User: A histidine sits amid hydrophobic side chains on a helix of my target, a predicted sensory transduction regulatory protein from Leptospira.

Target: MKDILIVEDNAIVAIHLRMFLEINGYKVVGKFAKGLEAISFIESRIPDLILMDIMLDDEINGIDIVRMIRAFTQVPVIFMSALTDQETFDQLEKLSNIKLAKKPFVEDTLLQMIQSVTNS

Starting minibinder: QNNYRILMKVFDEDFNIILVLVKDEDDEIFIFMYRNGKEYEYPFDDLPDDDKEDLEELYKEFQQAQ

Predicted starting complex, target first:
Amino acid sequence: MKDILIVEDNAIVAIHLRMFLEINGYKVVGKFAKGLEAISFIESRIPDLILMDIMLDDEINGIDIVRMIRAFTQVPVIFMSALTDQETFDQLEKLSNIKLAKKPFVEDTLLQMIQSVTNS
Amino acid sequence: QNNYRILMKVFDEDFNIILVLVKDEDDEIFIFMYRNGKEYEYPFDDLPDDDKEDLEELYKEFQQAQ
Repeated sequence: MKDILIVEDNAIVAIHLRMFLEINGYKVVGKFAKGLEAISFIESRIPDLILMDIMLDDEINGIDIVRMIRAFTQVPVIFMSALTDQETFDQLEKLSNIKLAKKPFVEDTLLQMIQSVTNS
Repeated sequence: QNNYRILMKVFDEDFNIILVLVKDEDDEIFIFMYRNGKEYEYPFDDLPDDDKEDLEELYKEFQQAQ
């Protein structure tokens, strides 16, 4: 069973993601709307995968969070984004061990992406 | 045959998620989520505590908007 952390500030989306993942055999070990709380959790327990929203209603965004945690882990991250302009894409290309899921994503496509990064 | 009373129905148009909170004949509360032709159903009491708290807050906002 793979442990997944969700970082998403839209409560409806976050609840749906948890239900969807757990029905499909994954364990959601945490669900956070705030970046600093997510970082504190990751420092204490590294999950098998992070589903990370790029746009958070917070002082730091999802890219900032990954930059910070790369100081101590290479945990796979799937970013979730509604829109990716060239500046954002250029920032993502500088990060290691990441993938991008464009919102709204098709659930089977997300499962394939999760499987590709957790089952190697 | 079973009658549900709808307590709340909300739509997140950015992700095309419909969330419905209902009460059945025995006063038990259920959450339904619908997306892309798939339905997810859970007893409210079986949800993680953080999801329960989020749903309770969402319901308060829904009632205030009525």

How do they meet?

Reply: The binder's sheet covers that histidine, His16, and target Ile12, Ile15 and Met19, while acidic residues on a binder helix face target Arg18 and Lys31. All structures and binding changes here are computed, not measured.

User: What does Asp12Thr + Asp50Asn + Leu58Tyr do to the binder?

Reply: Asp12 and Leu58 touch target Ile12, and Asp50 pairs with target Arg18. The variant is a poorer predicted binder. It has no reliable placement, so contacts cannot explain why.

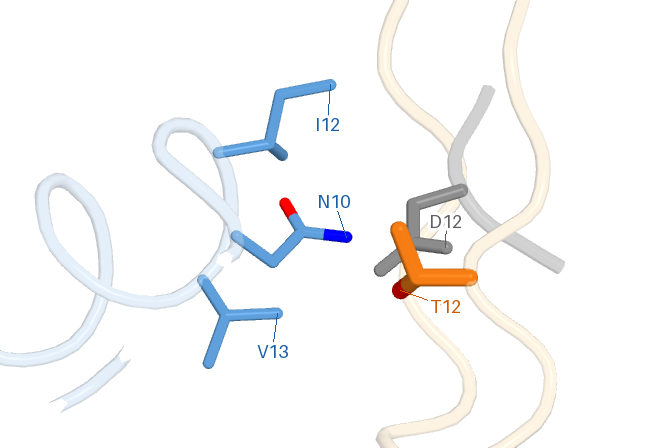
Asp12Thr near target Asn10, Ile12 and Val13, with the old side chain gray, the new orange and the target blue. Each close-up shows one of several predicted models, with close polar atoms joined by dashes; the description keeps to bonds found in a majority of the models.

User: And Asn36Lys?

Reply: Loop residue Asn36 grazes target Phe105 and Glu107. The mutation is predicted to be neutral. Lysine brushes only Phe105, suggesting a peripheral position.

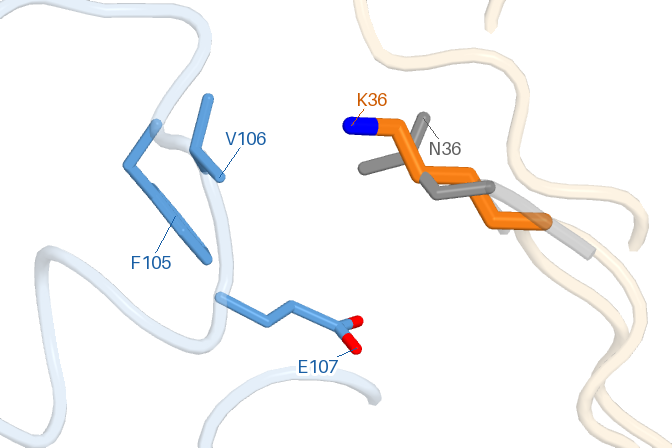
Asn36Lys beside target Phe105 and Glu107.

User: What about Glu57Arg?

Reply: Glu57, on the helix, has no stable target contact. This variant ranks higher and becomes the current lead. Arginine only skims target Ala11, which explains little, though it might ease repulsion within the acidic binder helix.

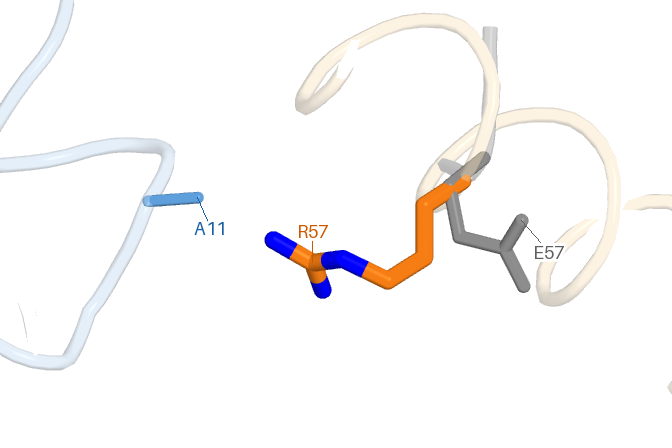
Glu57Arg near target Ala11.

User: How does Asp12Asn fare?

Reply: In the current lead, strand residue Asp12 hydrogen-bonds to target Asn10 and touches Ile12. The mutation is expected to reduce affinity. Asparagine keeps both contacts, so the negative charge itself may matter.

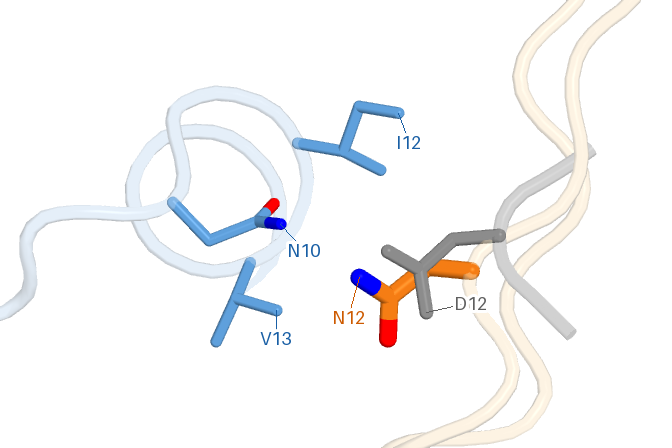
Asp12Asn with target Asn10 and Ile12.

User: And Asp14Met + Phe15Leu + Tyr42Glu?

Reply: In a loop, Asp14 grazes target Pro104, and Phe15 contacts target Val13, Lys103 and Pro104. Strand residue Tyr42 rests on target Met19. The combination is predicted to boost binding and carries forward. Met14 reaches target Ala82 and Lys103, Leu15 adds target Phe105, and Glu42 forms a salt bridge with target Arg18, despite nearby target Glu22. Both packing and charge pairing may contribute.

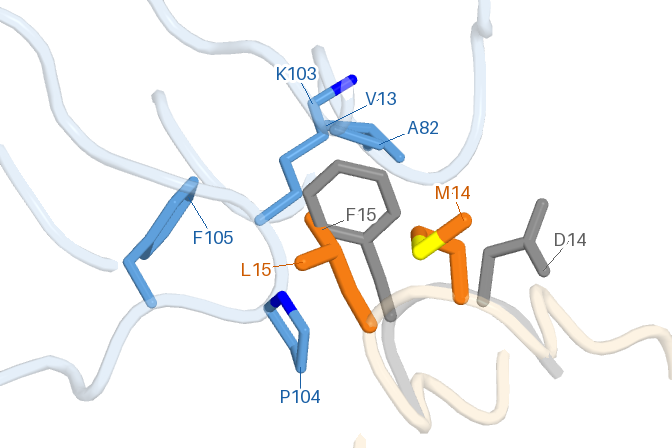
Asp14Met + Phe15Leu among target Val13, Ala82, Lys103 and Phe105.

User: What happens with Lys38Leu + Glu42Lys?

Reply: These strand residues pair with target Glu107 and Arg18, respectively. The result ranks about level, so the current lead stays. Both bridges go, but Lys42 pairs with target Glu22 and binder Asp50 regains Arg18, plausibly compensating.

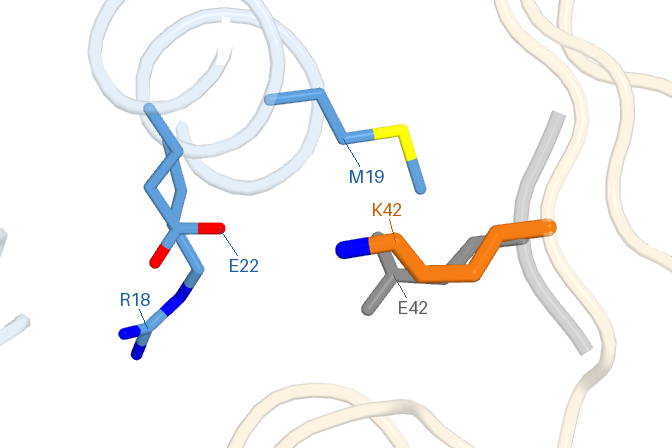
Glu42Lys near target Arg18, Met19 and Glu22.

User: And Met33Ala?

Reply: From the sheet, Met33 nestles among target Ile12, Ile15, His16 and Met19. The mutation is predicted to be strongly deleterious. No dependable binding arrangement emerges, probably because alanine is too short to fill this hydrophobic center.

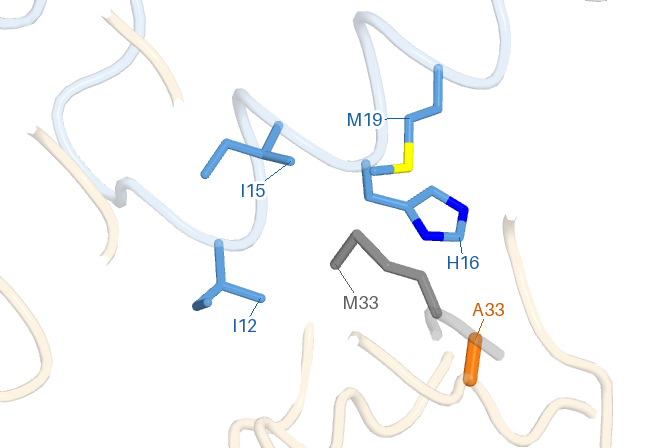
Met33Ala facing target Ile12, Ile15, His16 and Met19.

User: What of Leu15Met + Leu47Ile + Asp54Val?

Reply: Leu15 contacts target Val13 and Lys103 through Phe105, loop residue Leu47 brushes target Arg18 and Met19, and helical Asp54 touches target Ala11 and pairs with Lys31. This round ranks far lower. The binder shifts, putting Met15 against target Phe105 and Glu107, Ile47 on target Met19 and Val54 on target Ile15. Losing the Lys31 bridge may contribute, but no mutation is isolated.

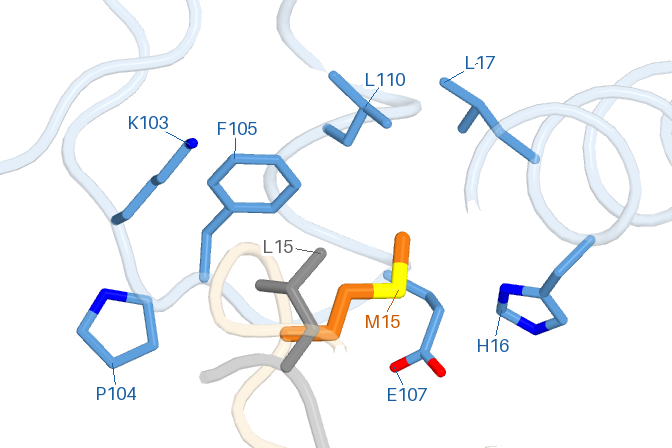
Leu15Met near target His16, Phe105 and Glu107.

User: And Val10Thr + Leu19Tyr + Leu47Ile?

Reply: Sheet residues Val10 and Leu19 lie against target Ile12, while Leu47 grazes target Arg18 and Met19. The variant is a much poorer predicted binder. Thr10 scarcely reaches Ile12, Ile47 disengages, and Tyr19 hydrogen-bonds to target His16 as the binder moves. The bulky ring may force that movement, though the other mutations could share the blame.

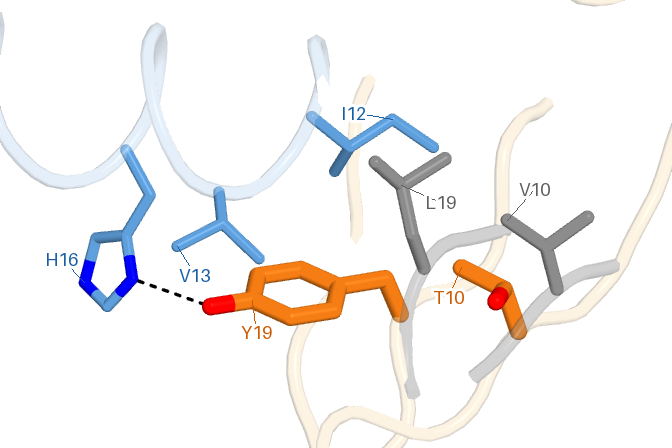
Val10Thr + Leu19Tyr near target Ile12 and His16, with the old binder overlaid on the new pose.

User: How about Met14Ile + Ile31Ser + Tyr40Phe?

Reply: Met14 contacts target Ala82 and Lys103. On the sheet, Ile31 meets target Met19, and Tyr40 covers target His16, Met19, Phe20 and Ile23. The set is expected to reduce affinity sharply. Phe40 keeps those partners, but Ile14 loses Ala82 and Ser31 hardly reaches Met19, suggesting a cost from thinner hydrophobic packing.

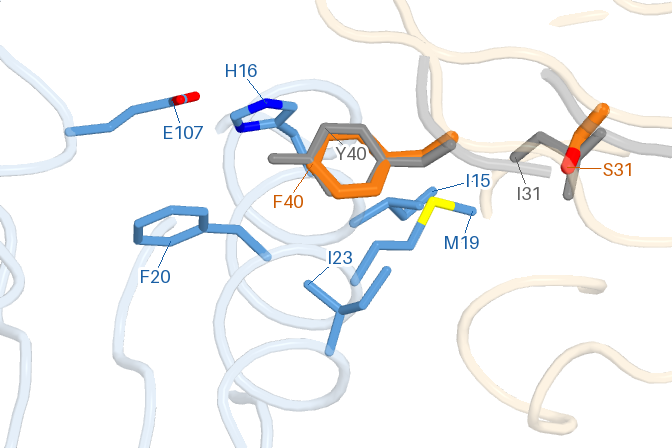
Ile31Ser + Tyr40Phe against target His16, Met19, Phe20 and Ile23.

User: What does Leu19Ser do?

Reply: Leu19 leans on target Ile12. The mutation is predicted to diminish binding. Serine still touches Ile12, but binder Asp12 loses that contact and binder Ile31 loses target Met19, so leucine may support its neighbors.

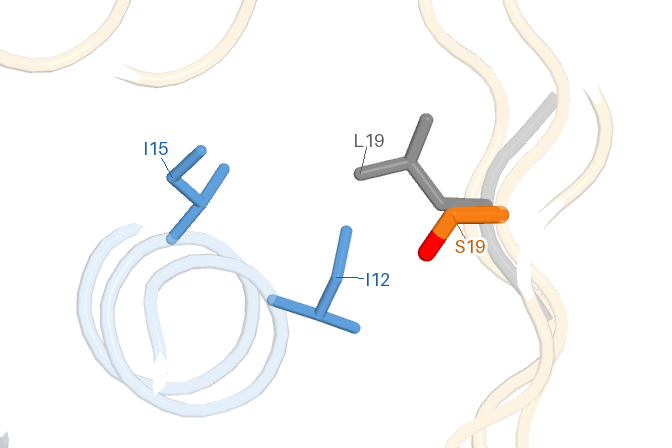
Leu19Ser beside target Ile12 and Ile15.

User: And Asp51Ile + Arg57Val?

Reply: Helical Asp51 touches target Ile15 and bridges Arg18 and Lys31, while Arg57 skims target Ala11. The pair ranks much lower. Ile51 keeps the packing but cannot form salt bridges, and Val57 makes no lasting contact. Lost charge pairing is a likely cause, although the earlier gain from Arg57 may also be undone.

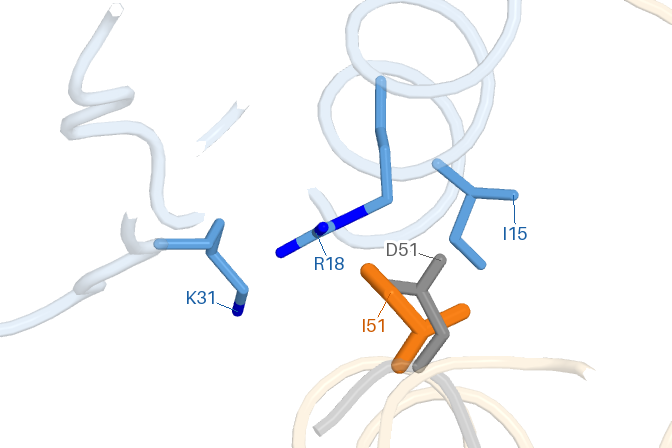
Asp51Ile among target Ile15, Arg18 and Lys31.

User: What about Met14Glu?

Reply: Met14 rests against target Ala82 and Lys103. Predicted binding is essentially unchanged. Glutamate pairs with Lys103 and hydrogen-bonds to target Asn10, but repulsion from target Glu8 and Asp53 may cancel the benefit.

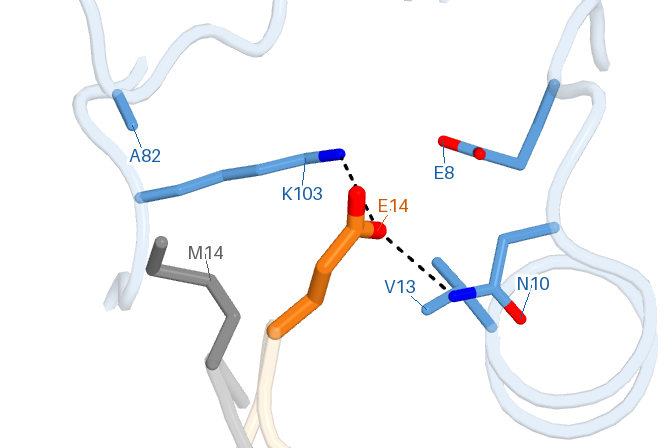
Met14Glu near target Glu8, Asn10 and Lys103.

User: And Leu15Met + Tyr40Leu?

Reply: Leu15 sits against target Val13 and Lys103 through Phe105, and Tyr40 spans target His16, Met19, Phe20 and Ile23. This is a better predicted binder and becomes the current lead. Met15 keeps the same partners, and Leu40 keeps all but His16. The fit may be snugger, but the contacts do not show why or which mutation helps.

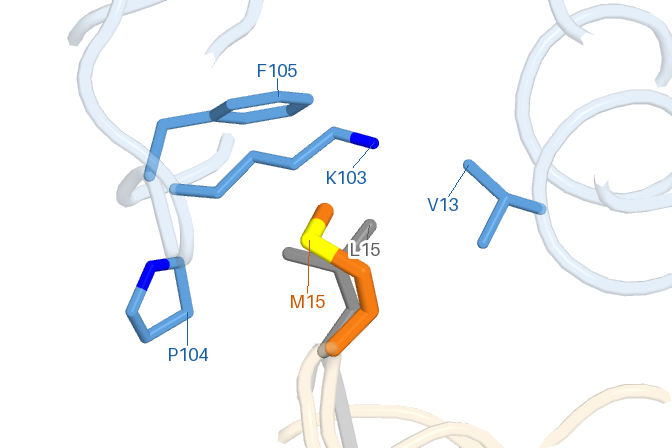
Leu15Met with target Val13, Lys103, Pro104 and Phe105.

User: How does Pro48Gln do?

Reply: Pro48, in the loop before the helix, lies against target Arg18. The mutation is predicted to diminish binding greatly. The binder's placement becomes uncertain; proline's rigidity may be what positions the acidic residues that follow.

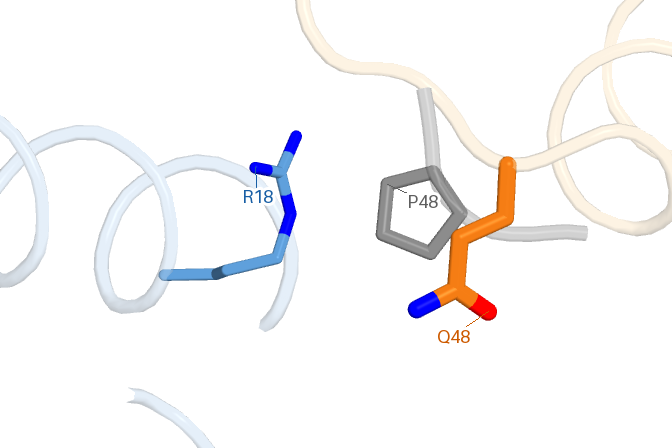
Pro48Gln near target Arg18, overlaid on the earlier design's pose.

User: What about Met14Glu in this background?

Reply: Met14 now contacts only target Ala82. The change is again predicted to be neutral, so methionine stays. Glutamate engages target Asn10 and Lys103 while approaching Glu8 and Asp53, probably the same trade-off.

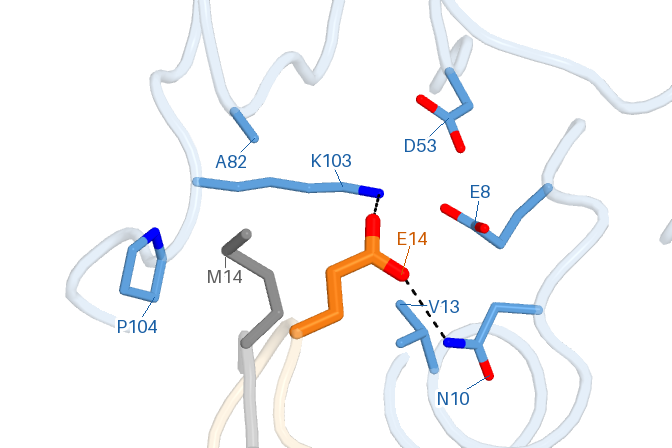
Met14Glu among target Glu8, Asn10, Asp53 and Lys103.

User: And Arg35Trp + Leu40Trp?

Reply: Sheet residue Arg35 lies on target His16, hydrogen-bonds to the Phe105 backbone and pairs with Glu107. Leu40 covers target Met19, Phe20 and Ile23. This round ranks far lower, with no trustworthy complex. Lost polar anchoring and crowding by the large rings are both plausible.

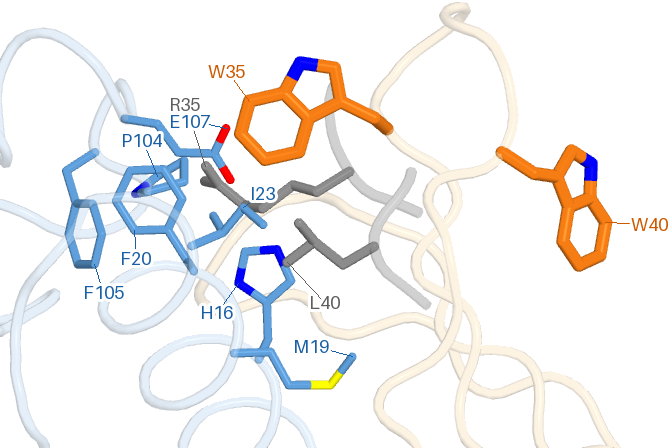
Arg35Trp + Leu40Trp near target His16, Phe20 and Glu107, overlaid on the earlier design's pose.

User: What does Val10Ala + Glu42Asp do?

Reply: Val10 touches target Ile12, and Glu42 pairs with target Arg18. The combination is predicted to be deleterious. Both contacts survive, but binder Met15 loses target Val13 and binder Met33 loses target Ile12, so the shorter side chains may subtly reseat the interface.

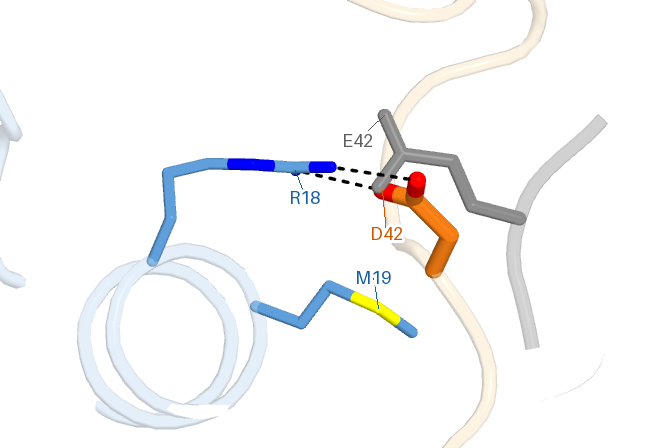
Glu42Asp beside target Arg18 and Met19.

User: Which design is best overall?

Reply: The one carrying Asp14Met + Phe15Met + Tyr40Leu + Tyr42Glu + Glu57Arg. It ranks far above the start and has a confidently predicted interface.

Its sequence: QNNYRILMKVFDEMMNIILVLVKDEDDEIFIFMYRNGKELEEPFDDLPDDDKEDLERLYKEFQQAQ

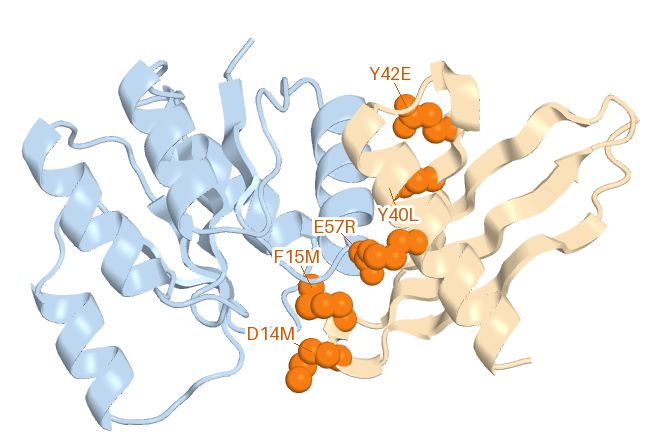
The final complex, target pale blue and binder pale orange, with side chains that differ from the start as orange spheres.

User: What does this target want from a binder?

Reply: The predictions favor a hydrophobic center with charged edges. Binder Met33, flanked by Ile17, Leu19, Ile31 and Leu40, supplies nonpolar bulk over the target helix from Ile12 to Ile23, while binder Met15 meets the target loop around Pro104.

Around that center, they favor binder Asp12 by target Asn10, Arg35 toward target Phe105 and Glu107, and Pro48, Asp51 and Asp54 facing target Arg18 and Lys31. Binder position 57 prefers arginine to glutamate, position 14 accepts methionine or glutamate, and position 36 tolerates lysine.

They argue against shrinking Met33 or Leu19, neutralizing Asp12 or replacing Pro48 with glutamine. Adding large aromatics to the sheet and removing the helix aspartates also look risky, though that evidence comes only from combined mutations.